User: The target is an ASCH domain-containing protein from Carnobacterium, possibly one domain of it.

Its sequence is MINESAKELWENFNLQIPNLPSHYELLSFGDNESTANEAAALVLEGLKTARTTLLSEYEDNDRPVPQKGDYSIILDGNQQAIGVVQTLKVSIMPFDEVTDEIAYEEGEGDRTLTNWRKVYQPYFQHQCENKNQLFSTTMEIVCEQFELVYAA

The starting minibinder is MTSEEYLAQLRGLYARAAKLFRAMRRNKHDFVKYAELSAEFLETENEAKIVAALVHQAEREEAAR

Backbone model:
């Protein structure tokens, strides 16, 4: 997919850091414009430094799991590129083993693990239902921790 | 203390940490103020880790009853 806003942002970033790789991923948060805008704002503020994804989302779409050093361009709810993040650490663990640290770094709501489970369990259940799969709290979650390295 | 009481404390600590972090950003060009806010932020985060562990301990004890 060609995203002109992302291409322009990457070119500007590359002017500041020569010899950047040619590969980056596009990253949108949530499943609607409002959620995407809220998450993007938290990333820009430095309050959101992690995201969690079902491992099956990578496996079922033949996409590699992120690795340390990977770059992603953050999109807002209007598909506009707002910043570049770099992956610092990737952990894979069952849903019921996600930590207070990961929930805090997700940055959403009151940042408690209790709230993270309340929000993300129905979210992951809905994703599983769309694929005719049953969600289990033992299903593996990819926990990606990242930092903002460039902002528009 | 109950798990609910610890959770309320944790929410407050996380809210304070976010407020301090935003204040650090607003003061990034004032080294003395930034350092003071950073110290308070780190103390708040450390206290939050302790309280988060207490939430889990209280939940386990309540579940065993």
């Amino acid at each position: 997919m060609i995203n002109e806003s992302a291409k322009e942002l990457w070119e500007n970033f590359n002017l500041q850091i020569p010899n950047l790789p040619s590969h980056y991923e596009l990253l949108s948060f949530g499943d609607n414009e409002s959620t995407a805008n809220e998450a993007a704002a938290l990333v820009l503020e430095g309050l959101k430094t992690a995201r969690t994804t079902l491992l099956s989302e990578y496996e079922d779409n033949d996409r590699p799991v992120p690795q340390k050093g990977d770059y992603s361009i953050i999109l807002d709810g209007n598909q506009q590129a707002i910043g570049v993040v770099q992956t610092l650490k990737v952990s894979i663990m069952p849903f019921d083993e996600v930590t207070d640290e990961i929930a805090y770094e997700e940055g959403e709501g009151d940042r408690t693990l209790t709230n993270w489970r309340k929000v993300y369990q129905p979210y992951f259940q809905h994703q599983c239902e769309n694929k005719n799969q049953l969600f289990s709290t033992t299903m593996e979650i990819v926990c990606e921790q990242f930092e903002l390295v460039y902002a528009a | 203390m109950t798990s609910e009481e610890y959770l309320a404390q944790l929410r407050g600590l996380y809210a304070r940490a976010a407020k301090l972090f935003r204040a650090m950003r607003r003061n990034k060009h004032d080294f003395v103020k930034y350092a003071e806010l950073s110290a308070e932020f780190l103390e708040t985060e450390n206290e939050a880790k302790i309280v988060a562990a207490l939430v889990h301990q209280a939940e386990r004890e309540e579940a065993a009853r």

Where does it sit?

Advisor: Its helices cover a site that includes target Glu45, Gly46, Leu47, Asp100, Tyr104 and the stretch from Asp110 to Thr114. The binder has its own Glu45 too. All structures and binding outcomes here are computational estimates, and none has been measured.

User: Is a mutant with Phe21 to Gln and His56 to Arg predicted to hold the target more tightly?

Advisor: Binder Phe21 rests on target Gly46 and Leu47, while His56 hydrogen-bonds to target Asp100. With these swaps, the predicted grip loosens greatly. No reliable pose emerges, so contacts cannot apportion the blame. The starting design remains the template, the best so far, on which each mutant is built.

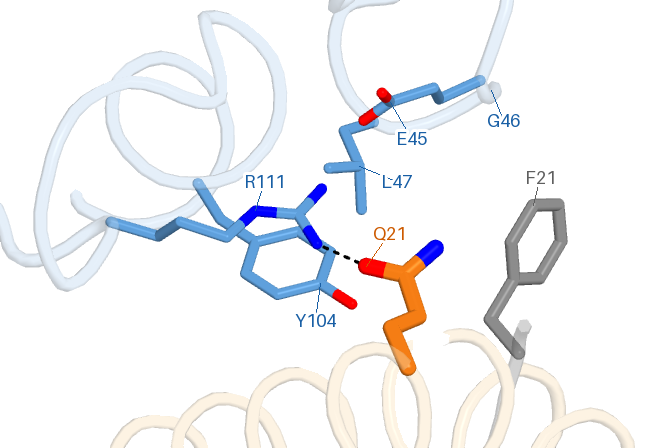
Phe21 to Gln near target Glu45, Gly46, Leu47, Tyr104 and Arg111, with the old side chain gray, the new orange and target residues blue. Each close-up shows one of several predicted models, with close polar atoms joined by dashes; the description keeps to bonds found in a majority of the models.

User: With His56 to Arg alone, is it expected to bind less well than the template?

Advisor: This replaces just the ring that leans on and hydrogen-bonds to target Asp100. The mutant is predicted to bind far less well. Its placement is uncertain, but positive charge alone seems a poor substitute for histidine's fit beside that carboxylate.

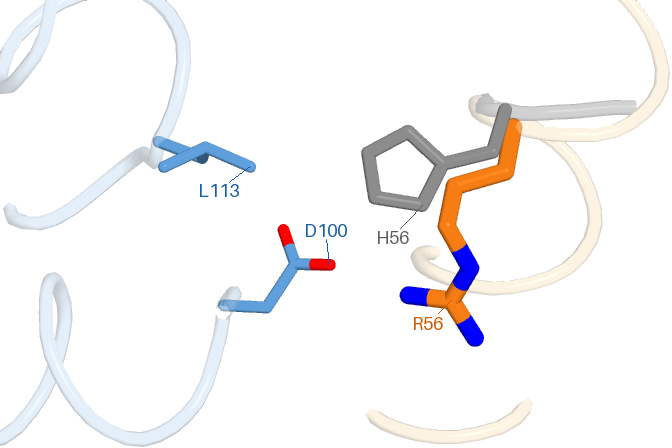
His56 to Arg, overlaid on the earlier pose, with target Asp100 and Leu113.

User: Does Ala18 to Thr weaken or strengthen modelled binding?

Advisor: Binder Ala18 only grazes target Leu47 and Arg111. The swap strengthens predicted binding, and this mutant becomes the template. Threonine packs against Leu47 and hydrogen-bonds to Arg111, while binder Arg22 gains packing on target Glu45. Having both a methyl and a hydroxyl probably suits this partly greasy, partly polar spot.

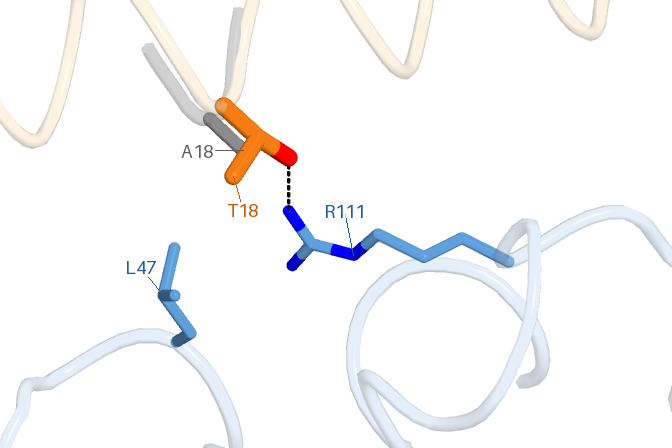
Ala18 to Thr with target Leu47 and Arg111.

User: Would computed binding be better or worse after Arg25 to Asn and Arg65 to Gln?

Advisor: Binder Arg25 lies against target Glu45 and hydrogen-bonds to its backbone, while Arg65, at the tail, has no lasting contact. Predicted binding is better, so both swaps join the template. Asn25 keeps the backbone bond and Gln65 stays free. A shorter side chain may make that bond with less loss of flexibility, though neither swap is tested alone.

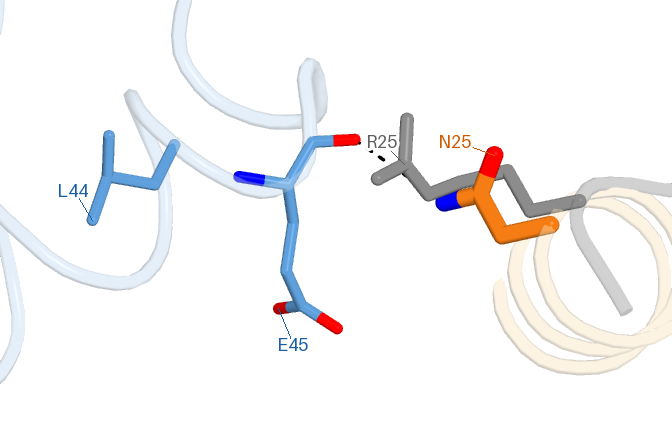
Arg25 to Asn with target Leu44 and Glu45.

User: On this template, do Phe21 to Gln and His56 to Arg tighten the predicted hold?

Advisor: The old residues meet target Gly46 and Leu47, and target Asp100, respectively. The modelled grip loosens. Gln21 keeps its neighbours, but Arg56 merely brushes target Glu101. The pose shifts, drawing the first helix off target Thr112 and Thr114 toward Asp100, perhaps because histidine no longer holds that spot.

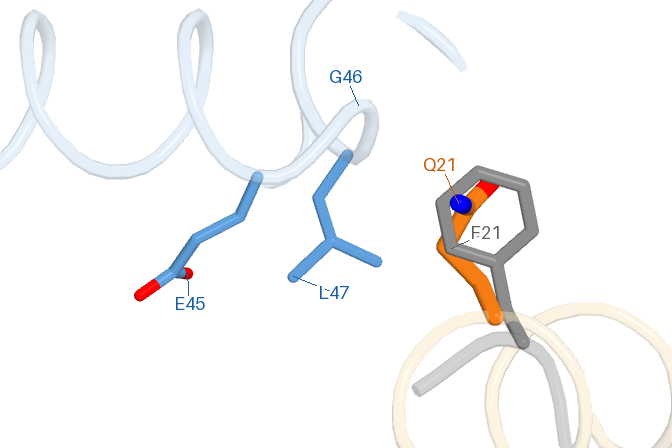
Phe21 to Gln with target Glu45, Gly46 and Leu47.

User: Is a mutant with Asn25 to Ile and Ala52 to Glu expected to bind less well?

Advisor: Binder Asn25 bonds to the backbone of target Glu45, and Ala52 sits against target Asp100. The prediction is much weaker binding. The binder adopts a different pose, with Ile25 on target Asp100 and Glu52 near the like-charged target Glu45. Isoleucine's side chain cannot hydrogen-bond, and in the original pose Asp100 would probably repel the new glutamate.

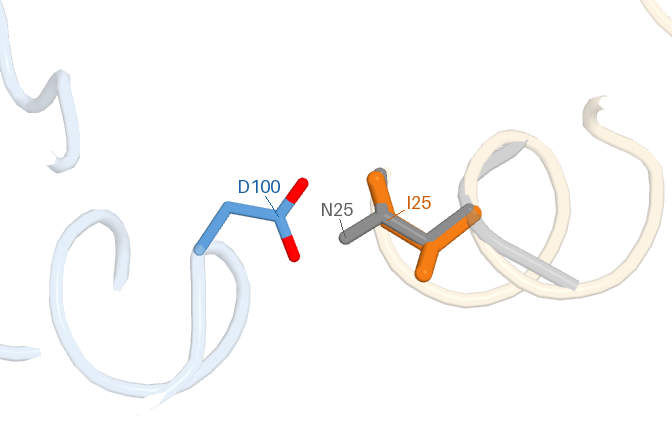
Asn25 to Ile with target Asp100, the old binder overlaid on the new pose.

User: Does Thr18 to Ile weaken or strengthen predicted binding?

Advisor: Binder Thr18 touches target Leu47 and hydrogen-bonds to target Arg111. Computed binding weakens sharply. The binder docks differently, placing Ile18 against target Thr49, Tyr104 and Glu105. Isoleucine is branched like threonine but larger and without a hydroxyl, suggesting that the polar bond, small size or both matter.

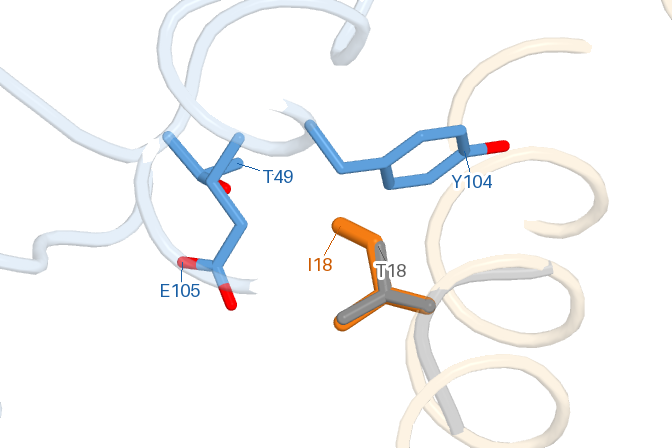
Thr18 to Ile with target Thr49, Tyr104 and Glu105, the old binder overlaid on the new pose.

User: Is it predicted to bind better or worse after Phe21 to Ser and Glu45 to Asp?

Advisor: Phe21 covers target Gly46 and Leu47, and binder Glu45 lies against target Tyr104, hydrogen-bonding to it. The mutant is expected to bind worse. Ser21 scarcely reaches Leu47, and Asp45 has no steady partner, so both may be too short. Binder Ala17 and Arg22 gain packing, while Leu10 leaves target Thr112.

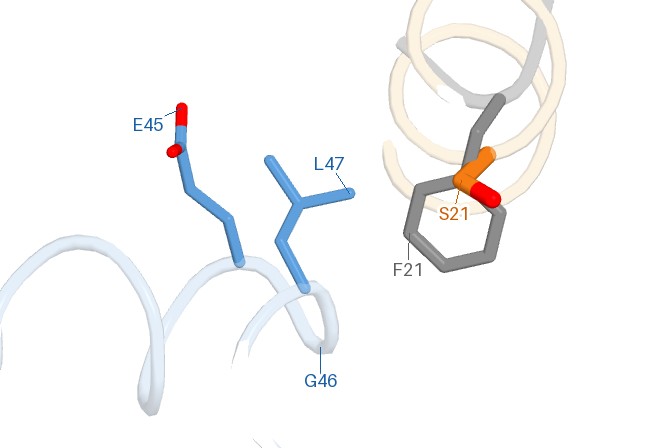
Phe21 to Ser with target Glu45, Gly46 and Leu47.

User: Is a mutant with Asn25 to Lys and His56 to Arg expected to hold on more tightly?

Advisor: The old side chains hydrogen-bond to the target's Glu45 backbone and Asp100, respectively. The predicted grip becomes far looser. Lys25 forms a salt bridge with target Glu45, and Arg56 with target Glu101, but Arg56 also approaches the positive target Lys89. The first helix slides off target Thr112 and Thr114, and these costs apparently outweigh the new bridges.

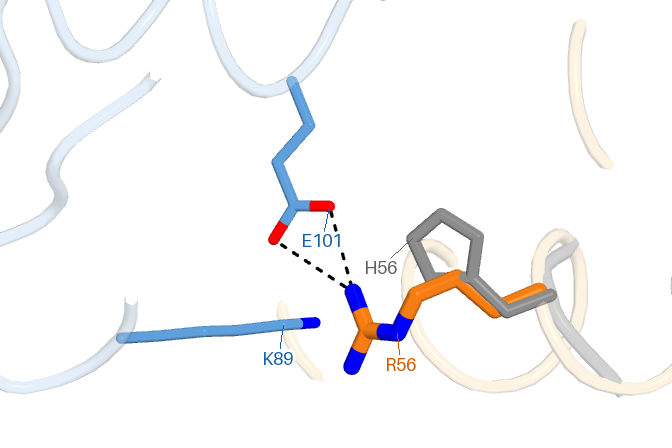
His56 to Arg with target Lys89 and Glu101, the old binder overlaid on the new pose.

User: With Phe21 to Met and Glu45 to Leu, is it predicted to bind less well?

Advisor: In the template, Phe21 contacts target Gly46 and Leu47, and binder Glu45 bonds to target Tyr104. The mutant binds far less well in the prediction. Met21 touches Leu47, and both new side chains touch Tyr104, but the hydrogen bond is gone. Greasy contact may not make up for it, though either swap could be responsible.

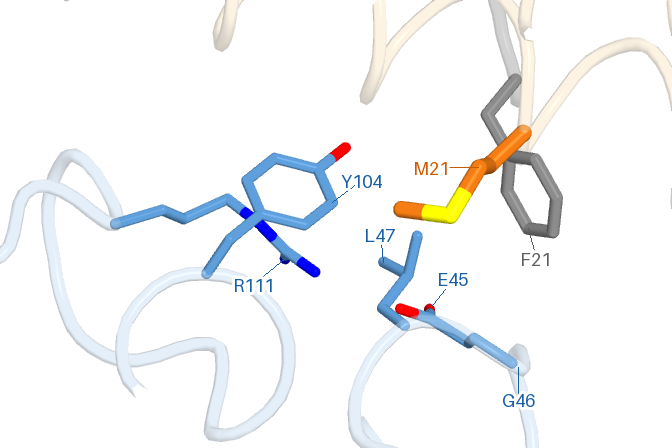
Phe21 to Met with target Glu45, Gly46, Leu47, Tyr104 and Arg111.

User: Do Phe21 to Thr and Phe41 to Leu weaken or strengthen computed binding?

Advisor: Binder Phe21 lies on target Gly46 and Leu47, while Phe41 skims target Tyr104. Together the swaps strengthen modelled binding, and both enter the template. Thr21 retains Leu47, and Leu41 still only skims Tyr104. Binder Ala17 settles against that tyrosine, while Leu7 loses target Thr114 and Leu10 loses target Thr112. These contacts do not clearly explain the gain.

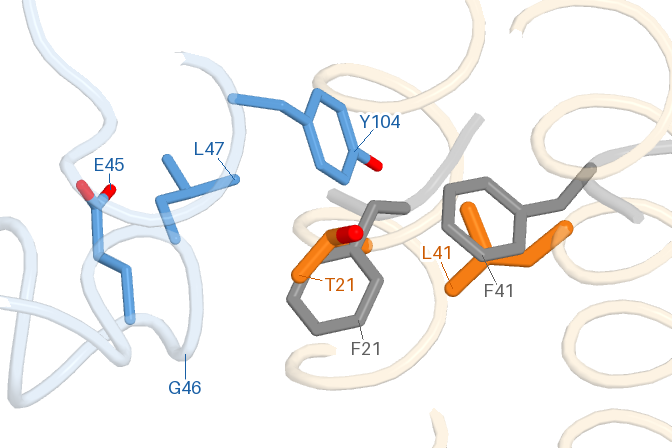
Phe21 to Thr and Phe41 to Leu with target Glu45, Gly46, Leu47 and Tyr104.

User: Would modelled binding be better or worse after Arg22 to Val and Glu45 to Lys?

Advisor: Binder Arg22 makes a salt bridge with target Glu45, and binder Glu45 hydrogen-bonds to target Tyr104. Binding is predicted to be worse. Val22 meets target Leu47, Lys45 lies along Tyr104, and binder Leu7 regains target Thr114. That packing probably cannot repay the lost polar interactions.

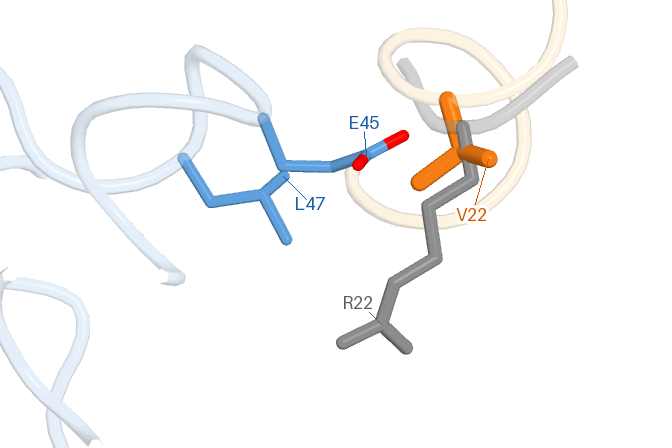
Arg22 to Val with target Glu45 and Leu47.

User: Do Arg11 to Ser and Thr18 to Asp give a tighter predicted hold?

Advisor: Binder Arg11 pairs with the charge of target Asp110, and Thr18 engages target Leu47 and Arg111. The computed hold is much weaker, with no dependable pose to inspect. Plausibly, serine forfeits the salt bridge and aspartate sits poorly beside the leucine.

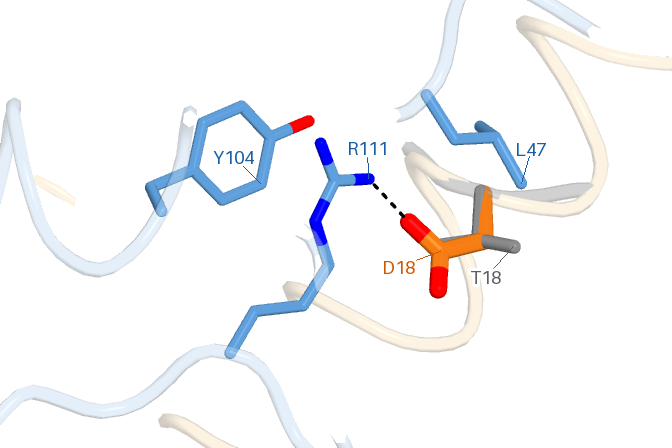
Thr18 to Asp with target Leu47, Tyr104 and Arg111.

User: Is the Thr18 to Tyr mutant expected to bind less well than the template?

Advisor: The threonine spans target Leu47 and Arg111, and replacing it does lower predicted binding. Tyr18 still rests on Leu47 but loses the bond to Arg111. Its hydroxyl is probably carried too far out to stand in for threonine's.

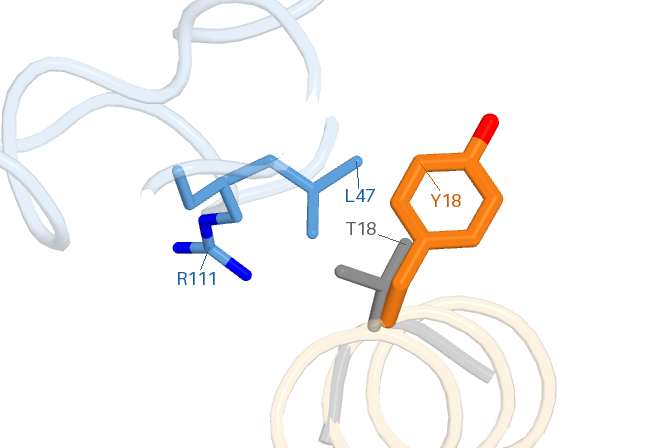
Thr18 to Tyr with target Leu47 and Arg111.

User: Do Thr21 to Trp and Asn25 to Met weaken or strengthen modelled binding?

Advisor: Binder Thr21 touches target Leu47, and Asn25 nestles against target Glu45, bonding to its backbone. Expected binding weakens greatly. In a different pose, Trp21 lies on target Asp100, Glu101 and Tyr104, while Met25 hardly reaches Asp100. Added bulk and the missing backbone bond may both disfavor the original arrangement.

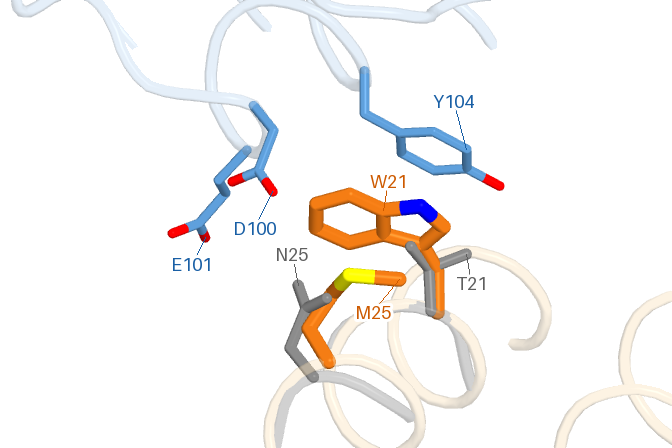
Thr21 to Trp and Asn25 to Met with target Asp100, Glu101 and Tyr104, the old binder overlaid on the new pose.

User: Is it expected to bind better or worse after Thr18 to Tyr and Glu45 to Tyr?

Advisor: These binder residues hydrogen-bond to target Arg111 and Tyr104, respectively. Predicted binding is far worse, and no trustworthy pose appears. The drop exceeds that for Thr18 to Tyr alone, suggesting that a bulky ring in place of binder Glu45 adds harm.

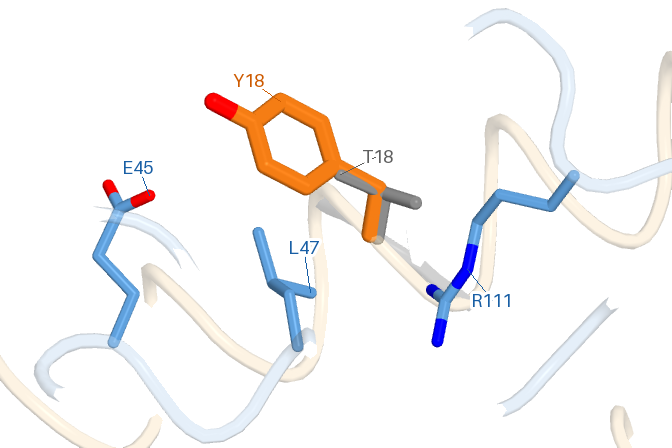
Thr18 to Tyr, overlaid on the earlier pose, with target Glu45, Leu47 and Arg111.

User: Is the His56 to Tyr mutant predicted to hold on more tightly?

Advisor: Binder His56 leans on target Asp100 and hydrogen-bonds to it. With tyrosine, the modelled grip loosens. Tyr56 finds no lasting contact, so histidine's size and bonding geometry seem to matter more than simply having a ring.

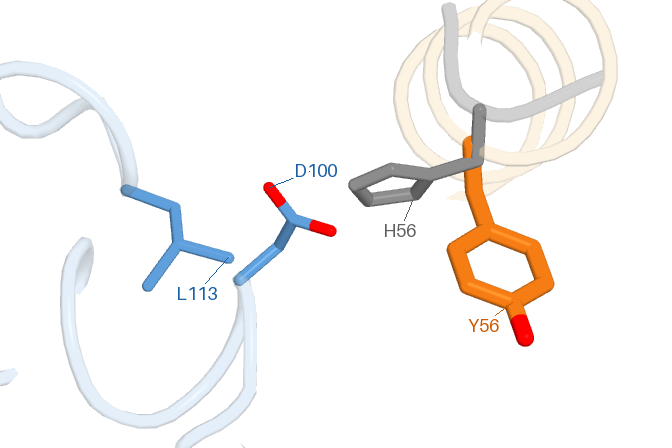
His56 to Tyr with target Asp100 and Leu113.

User: Which design comes out best, and what does this target want?

Advisor: The best carries Ala18 to Thr, Phe21 to Thr, Arg25 to Asn, Phe41 to Leu and Arg65 to Gln. It is predicted to bind far better than the start, with a confidently modelled interface.

Its sequence is MTSEEYLAQLRGLYARATKLTRAMNRNKHDFVKYAELSAELLETENEAKIVAALVHQAEREEAAQ

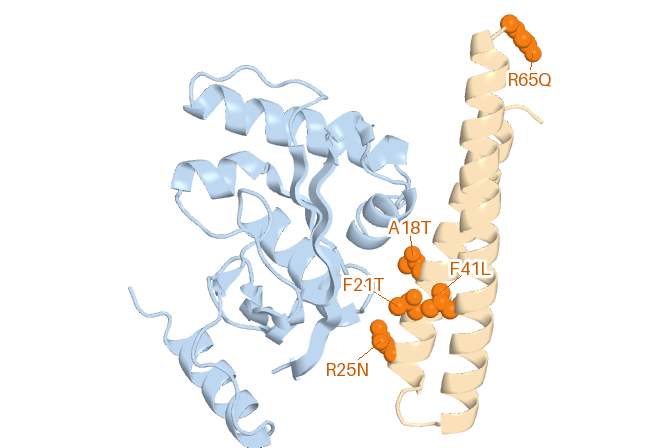
The final complex, with the target pale blue, the binder pale orange and side chains that differ from the start as orange spheres.

The predictions favor compact side chains with well-placed hydrogen bonds. The clearest evidence, from single swaps, supports binder Thr18 against target Leu47 and Arg111, and binder His56 against target Asp100.

Paired swaps more tentatively favor Thr21 on target Leu47, Asn25 at the backbone of target Glu45, and binder Glu45 bonded to target Tyr104. They also support arginines at binder positions 11 and 22 for salt bridges to target Asp110 and Glu45, and a small Ala52 beside target Asp100. Binder Leu7, Tyr14 and Ala17 supply packing around target Thr112 and Tyr104, though no swap tests them.

The predictions argue against bulky residues at binder position 18, arginine or tyrosine at 56, and probably an acid at 52. They also discourage trading the site's polar bonds for greasy contact alone.